# Substitutions in an antibody Fv modelled against a DUF7683 protein

The target was a DUF7683 domain-containing protein from Nocardiopsaceae.

Target sequence: MSLRREVCGYDRETEWQVWSTPIDEESARSLARLLDTGDDEDLVFVYSLEGRALEEAARLAGFRPRPDREYTLEAFAPGT

Starting Fv, with VH and VL each numbered sequentially: VH: QITLKESGPTLVKPTQTLTLTCTFSGFPFNVRSLKLSWIRQPPGKALEWLASISSDDDKSYNPSLKSRLTVTKDTSKNQVVLTMTNMDPVDTATYYCARRNMHYFDYWGQGTLVTVSS VL: DIQMTQSPSSLSTSVGDRVTITCRASQDINRRLAWYQQKPGKAPKLLIYDIVMLYSGVASRFSGSGSGTDFTFTISSLQPEDVATYFCQQGVPLPRTFGQGTKLEIK

Modelled complex:
Amino acid sequence: MSLRREVCGYDRETEWQVWSTPIDEESARSLARLLDTGDDEDLVFVYSLEGRALEEAARLAGFRPRPDREYTLEAFAPGT
Amino acid sequence: QITLKESGPTLVKPTQTLTLTCTFSGFPFNVRSLKLSWIRQPPGKALEWLASISSDDDKSYNPSLKSRLTVTKDTSKNQVVLTMTNMDPVDTATYYCARRNMHYFDYWGQGTLVTVSS
Amino acid sequence: DIQMTQSPSSLSTSVGDRVTITCRASQDINRRLAWYQQKPGKAPKLLIYDIVMLYSGVASRFSGSGSGTDFTFTISSLQPEDVATYFCQQGVPLPRTFGQGTKLEIK
């Protein structure tokens, strides 16, 4: 297994990424149960984190959501 | 299956206002990272993003055209509407409705050619 | 605005050849680079996102690479159905901007 996983935060007004934190594979898989992942078995797509999914991501990755941000679960190839 | 379809006039005279409608289906439009977007392509030229709208009515516009553009939505009809004022022959292009999934446009309508001519 | 510049503007090669197209961003785009295929008279189709990630249903002969401001799109073995215009797009700030395209033809 070689994908890096992050929770990413974006400024709502500018859409620039302003923050991220790593999240481990077990936590990302647990979070996926709250997301509509369809047939994305490797969880390689971008997923919006809102409501309960955001609350759970905050608990798992150890951050406090800010109201001026949008959050996502994302996967990256190693070394990117 | 995800579909987007553009409708509206194909011929517009200079100075007139263009109104285009995108009717979409096959996905829930209820997360902010999905934005319905308008993109145009003049014949033989690069694509140019115009405007985007989210399910909670967050709107963004290309700054070079912002004074001429309005994007609205009607979620009960699964429609997004673009209005572009003061049309000029240089605005002749194929206009696409596309879905932006955070960074990239993953689904596109077939496009509609709008010709601006006297 | 971030300018996306592609090279070459057109090229003509043979079936089975390796095809390479480049794209340069006017500033760092934080890995948010996509490649699209547009066949004549059709809407663009997303092929590759985040520099290297192959979109669902896209043939494995398509690939992407690069970092910073310089990016490359490759078709490992050109097929007849690959005749199209290919272009890059940056996905970081607004406005989202596109390269001018590379028209690919078969000799």
């Amino acid at each position: 297994m070689s994908l890096r996983r992050e929770v990413c935060g974006y400024d709502r007004e500018t859409e620039w990424q302003v923050w991220s934190t790593p999240i481990d594979e077990e936590s990302a898989r647990s979070l996926a149960r709250l997301l509509d992942t369809g047939d994305d078995e490797d969880l390689v797509f971008v997923y919006s984190l809102e409501g309960r999914a955001l609350e759970e991501a905050a608990r798992l990755a150890g951050f406090r959501p800010r109201p001026d941000r949008e959050y996502t679960l994302e996967a990256f190839a190693p070394g990117t | 299956q995800i579909t987007l379809k553009e409708s509206g006039p194909t011929l517009v005279k200079p100075t007139q206002t263009l109104t285009l409608t995108c009717t979409f289906s096959g996905f829930p439009f209820n997360v902010r990272s999905l934005k319905l977007s308008w993109i145009r392509q003049p014949p033989g030229k690069a694509l140019e993003w115009l405007a985007s709208i989210s399910s909670d009515d967050d709107k963004s516009y290309n700054p070079s055209l912002k004074s001429r553009l309005t994007v609205t939505k009607d979620t009960s009809k699964n429609q997004v509407v673009l209005t572009m004022t003061n049309m000029d022959p240089v605005d002749t292009a194929t206009y696409y409705c596309a879905r932006r999934n955070m960074h990239y446009f993953d689904y596109w309508g077939q496009g509609t050619l709008v010709t601006v001519s006297s | 605005d971030i300018q996306m510049t592609q090279s070459p503007s057109s090229l003509s090669t043979s079936v089975g050849d390796r095809v390479t197209i480049t794209c340069r961003a006017s500033q760092d785009i934080n890995r948010r680079l996509a490649w699209y295929q547009q066949k004549p008279g059709k809407a663009p189709k997303l092929l590759i996102y985040d520099i290297v990630m192959l979109y669902s249903g896209v043939a494995s002969r398509f690939s992407g690479s690069g970092s910073g401001t310089d990016f490359t799109f490759t078709i490992s073995s050109l097929q007849p159905e690959d005749v199209a215009t290919y272009f890059c797009q940056q996905g970081v700030p607004l406005p989202r901007t596109f390269g001018q395209g590379t028209k690919l033809e078969i000799k």

All structures and binding changes described here were computed predictions, not laboratory measurements.

## 1. VH V31H

VH V31H, compared with the starting design as the baseline, produced about equivalent predicted binding. The valine in CDR-H1 only grazed target S48 and E50, whereas the larger histidine rested against S48. That closer contact brought no clear benefit, and valine stayed.

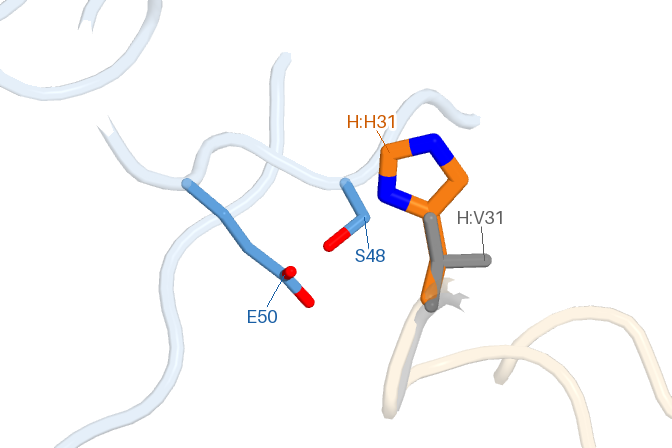
VH V31H is shown with the old side chain in gray, the new one in orange, and target S48 and E50 in blue. Here and below, any dashes link polar atoms that lie close in one sampled model; the text counts only contacts that most of the models share.

## 2. VL R32N

Once VL R32N was introduced, the predicted interaction weakened sharply. This CDR-L1 arginine had formed a hydrogen bond with target Y10 and a salt bridge with target E74. Asparagine, short and neutral, probably could replace neither its reach nor its charge. The variant could not be placed reliably on the target, so its contacts were unknown, and arginine was kept.

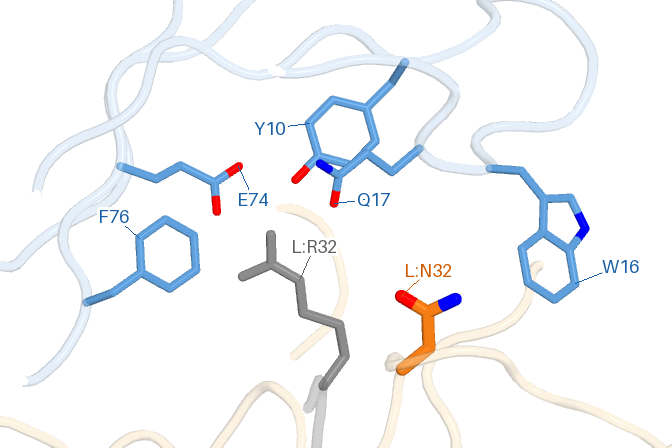
VL R32N is shown with target Y10, W16, Q17, E74 and F76.

## 3. VL N30I

According to the structural model, VL N30I left binding essentially unaffected. In CDR-L1, the asparagine's hydrogen bond to target Q17 gave way to isoleucine packing against target W16. VL I2 and Q27 also met that tryptophan, and VL L94 gained a hydrogen bond between its backbone and that of target T14. These gains may simply have offset the lost polar contact, and the baseline was unchanged.

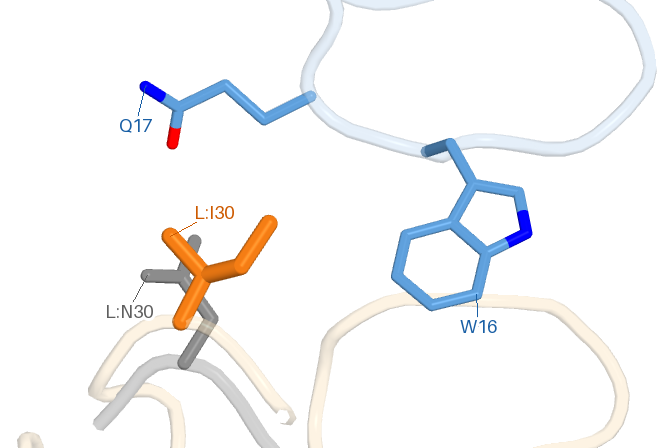
VL N30I is shown with target W16 and Q17.

## 4. VL V52L

VL V52L was predicted to leave the Fv about as potent a binder as the baseline. The CDR-L2 valine brushed target A77, and leucine extended that glancing contact to target T80. Neither packed firmly, which suggested a peripheral position where an extra carbon buried little surface. Valine was retained.

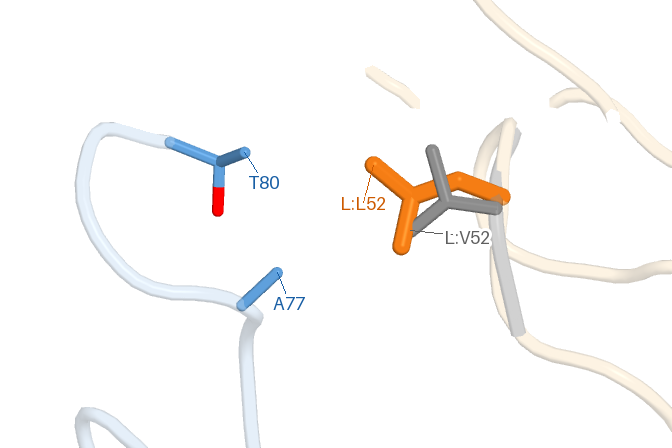
VL V52L is shown with target A77 and T80.

## 5. VH H103P

VH H103P, set against the baseline, gave much the same computed binding. The CDR-H3 histidine had lain against target Y10 and hydrogen-bonded to it, while proline made no consistent contact. VH M102 also lost its packing with target V46 and T72, and VL N30 its bond to target Q17.

In exchange, VH S33 settled against target S48, and VL L94 gained packing and a backbone hydrogen bond with target T14. The interface apparently compensated by shifting its contacts. The substitution was not carried forward.

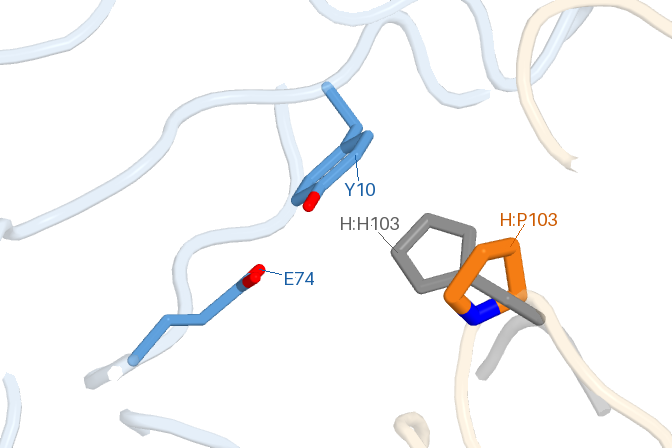
VH H103P is shown with target Y10 and E74.

## 6. VL R32Q

With VL R32Q in place, the modelled interaction weakened. No dependable arrangement of the complex emerged to show what replaced the arginine's bonds to target Y10 and E74. The loss was smaller than with asparagine, perhaps because glutamine reached farther, but a neutral amide still could not form a salt bridge. The baseline kept its arginine.

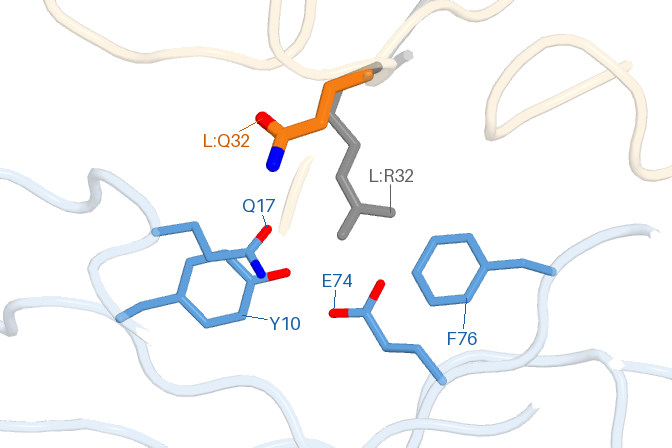
VL R32Q is shown with target Y10, Q17, E74 and F76.

## 7. VL R32S

In the structural model, VL R32S greatly decreased binding. The bound position was again uncertain, though serine was presumably too short to bridge target Y10 and E74 as arginine had. All the neutral replacements tried here fared worse, and the shorter ones worst, suggesting that both charge and length mattered. Arginine remained.

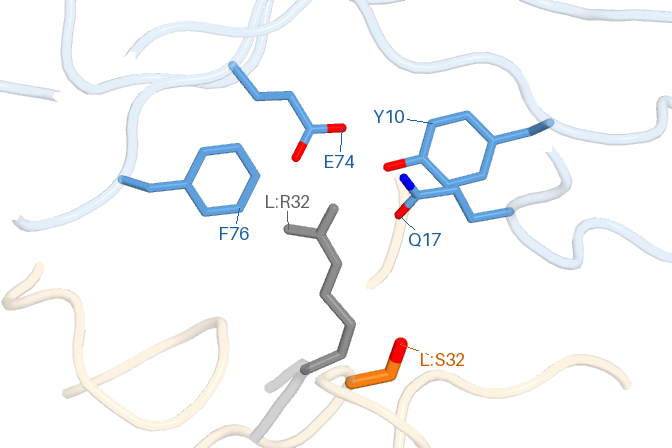
VL R32S is shown with target Y10, Q17, E74 and F76.

## 8. VL M53R

VL M53R was predicted to make the Fv a far less potent binder than the baseline. The CDR-L2 methionine had rested on target V44, a pairing of nonpolar side chains. Placing a charged group there may have cost it its surrounding water without supplying a partner, although the model gave no trustworthy complex in which to check this. Methionine was kept.

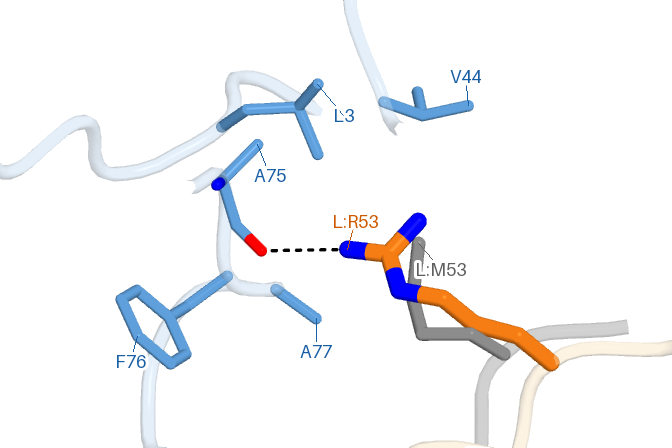
VL M53R is shown with target L3, V44, A75, F76 and A77.

## 9. VH D58E

VH D58E produced predicted binding on a par with the baseline. The CDR-H2 aspartate sat near target E70, another negative charge. The longer glutamate reached target R12 to form a salt bridge, but it too lay close to E70. Continued repulsion may have limited the value of the new pairing, and the substitution was not adopted.

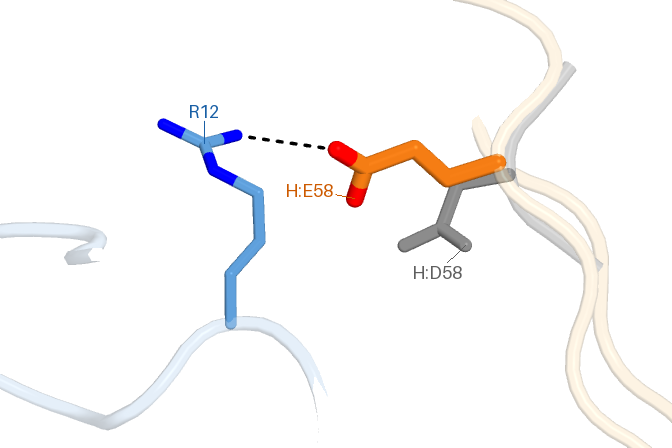
VH D58E is shown with target R12.

## 10. VH D58L

Once VH D58L was introduced, the predicted interaction strengthened greatly. Leucine removed the negative charge beside target E70 and packed against target R12, whose long side chain offered nonpolar surface as well as charge.

The surrounding contacts also reorganized. VH K35 switched its salt bridge from target E15 to E70, VH D56 paired with target R12, and VH S33 met target S48, while VL L94 lost its packing with target E15. Since glutamate had made little difference, the gain plausibly came from replacing an acid with a nonpolar group and letting neighboring charges find better partners. This variant became the baseline.

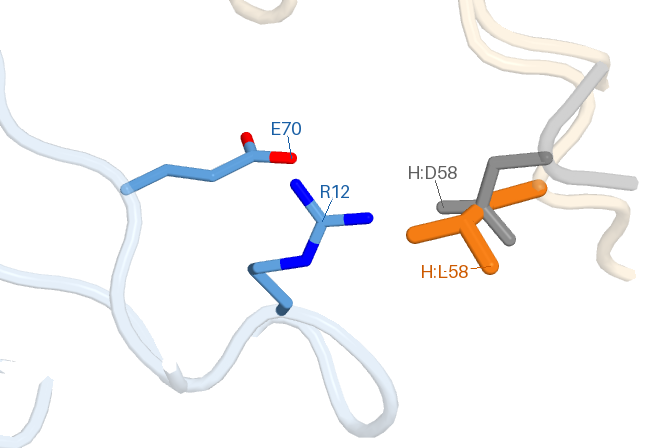
VH D58L is shown with target R12 and E70.

## 11. VH D56T

According to the model, VH D56T decreased binding relative to the new baseline. The CDR-H2 aspartate had formed a salt bridge with target R12 despite lying near target E70, whereas threonine held no persistent contact. Also lost were the salt bridge from VH K35 to target E70 and the hydrogen bonds from VH S60 to target E15 and from VH N101 to the backbone of target V46. Unlike the acid at VH position 58, this one seemed worth its repulsion, and it was retained.

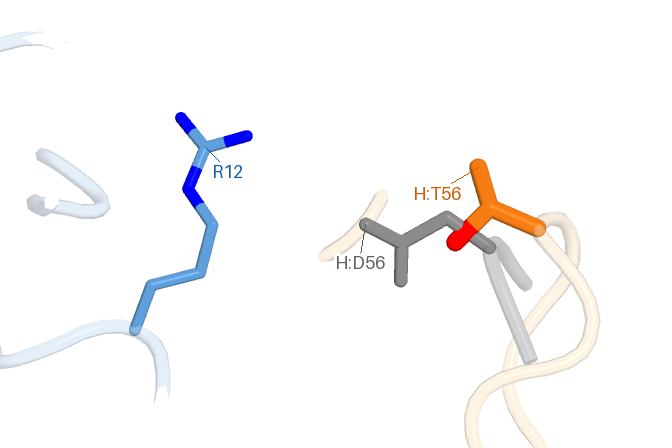
VH D56T is shown with target R12.

## 12. VH L58F

VH L58F was predicted to render the Fv a more potent binder than the baseline. Leucine had packed against target R12 alone, while phenylalanine covered both R12 and E13. Its broad, flat ring probably suited the surface of these long side chains better.

Nearby, target E70 gained a backbone hydrogen bond with VH S33 and packing from VH M102, lost packing from VH R32, and no longer lay close to VH D56. Less favorably, VH K35 approached the similarly charged target R12, and VH S60 lost its bond to target E15. The variant was carried forward as the baseline.

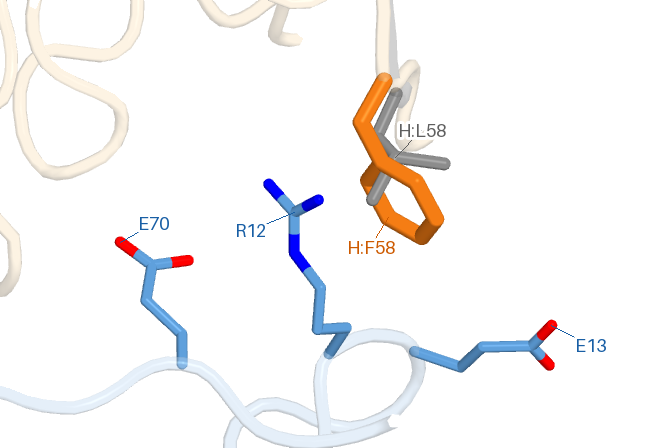
VH L58F is shown with target R12, E13 and E70.

## 13. VH S33A

VH S33A, compared with that baseline, yielded about equal modelled binding. Alanine preserved this CDR-H1 position's packing against target S48 but not its backbone hydrogen bond with target E70. That bond therefore seemed to contribute little, and was unlikely to explain the benefit of VH L58F. Serine stayed.

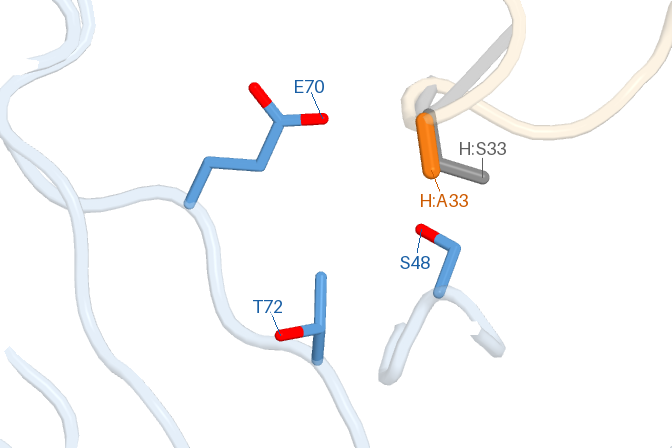
VH S33A is shown with target S48, E70 and T72.

## 14. VH D56W

After VH D56W was introduced, the computed interaction weakened markedly. The salt bridge to target R12 disappeared, and tryptophan only skimmed target E50. VH R32 lost its salt bridge to target E50, and VH S33 its contact with target S48.

There were apparent gains: VH R32 packed against target R12 and E70, VL R32 hydrogen-bonded to target Q17, and VH K35 was no longer near target R12. These did not make up the difference. As with threonine, losing the acid probably hurt, and the bulky ring may also have displaced its neighbors. Aspartate was kept.

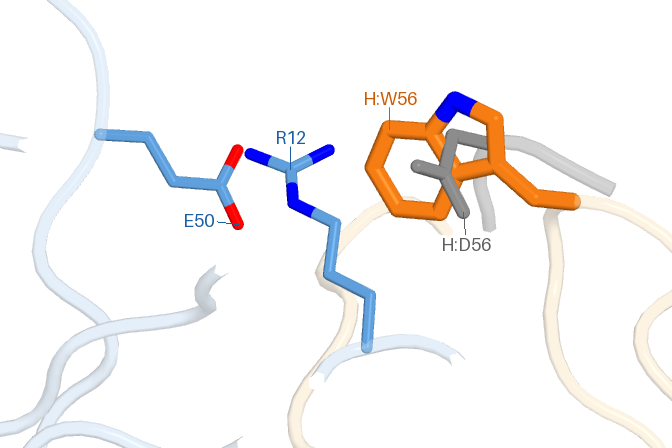
VH D56W is shown with target R12 and E50.

## 15. VL V92A

The structural model indicated that VL V92A increased binding. Both valine and alanine at this CDR-L3 position lay against target W16, so the contacts did not explain the gain. One possibility was that the smaller, unbranched side chain accommodated the tryptophan more easily. This variant became the baseline.

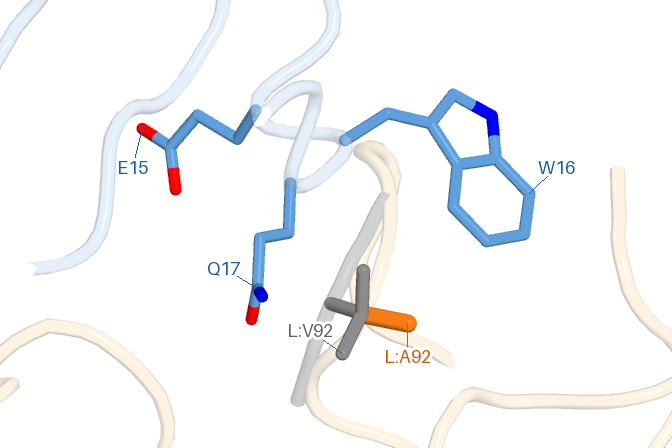
VL V92A is shown with target E15, W16 and Q17.

## 16. VL Y49L

VL Y49L left the Fv, by prediction, about as potent at binding as the baseline. This framework tyrosine had made only marginal contact with target V44, and leucine made none that persisted. The ring apparently added little to the interface, and the substitution was not taken up.

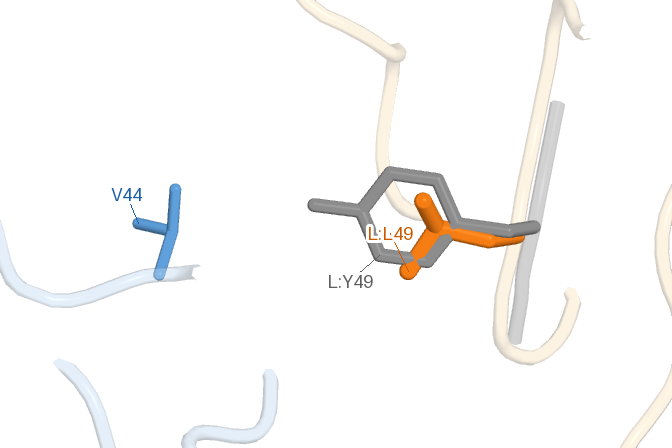
VL Y49L is shown with target V44.

## The resulting design

The best design was variant 15, which carried VH D58F/VL V92A relative to the start, with the phenylalanine reached by way of leucine. Its predicted binding was far better than that of the starting Fv, and its interface was modelled with confidence.

Final sequences: VH: QITLKESGPTLVKPTQTLTLTCTFSGFPFNVRSLKLSWIRQPPGKALEWLASISSDDFKSYNPSLKSRLTVTKDTSKNQVVLTMTNMDPVDTATYYCARRNMHYFDYWGQGTLVTVSS VL: DIQMTQSPSSLSTSVGDRVTITCRASQDINRRLAWYQQKPGKAPKLLIYDIVMLYSGVASRFSGSGSGTDFTFTISSLQPEDVATYFCQQGAPLPRTFGQGTKLEIK

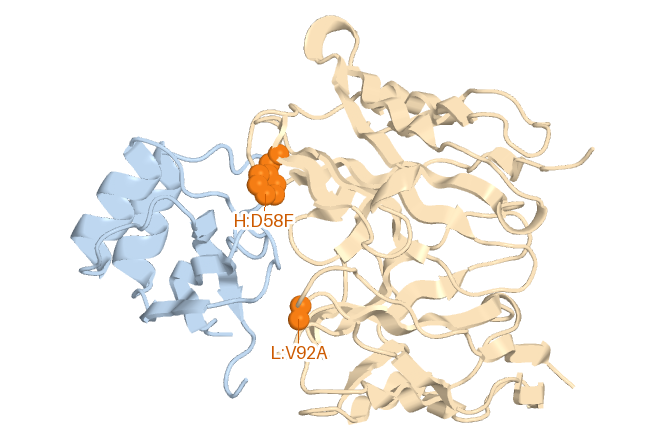
The whole final complex is shown with the target in pale blue, the Fv in pale orange, and the side chains of VH D58F/VL V92A as orange spheres.

## What the target wanted from a binder

The predictions favored a long, positive side chain at VL position 32, where arginine engaged target Y10, E74 and F76, and an acid at VH position 56 to pair with target R12. At VH position 58 they preferred a nonpolar residue, with phenylalanine against target R12 and E13 the best of those tried. They also favored a small alanine at VL position 92 beside target W16, and methionine over arginine at VL position 53, which met target V44 at the start and A77 at the end.

Other contacts in the final model were never tested by substitution. These included salt bridges from VH R100 and VL R96 to target E15, from VH K35 to target E70 and from VH R32 to target E50, along with VH M102 packing against target Y10, V46 and E70. By contrast, VH positions 31, 33 and 103 and VL positions 30, 49 and 52 were tested, and each tolerated its replacement without clear gain.

The predictions argued against neutral polar residues at VL position 32, arginine at VL position 53, an acid at VH position 58, and giving up the acid at VH position 56, especially for a bulky ring. Overall, they favored charge where it found a good partner, and well-fitted nonpolar contact at VH position 58 and around target W16.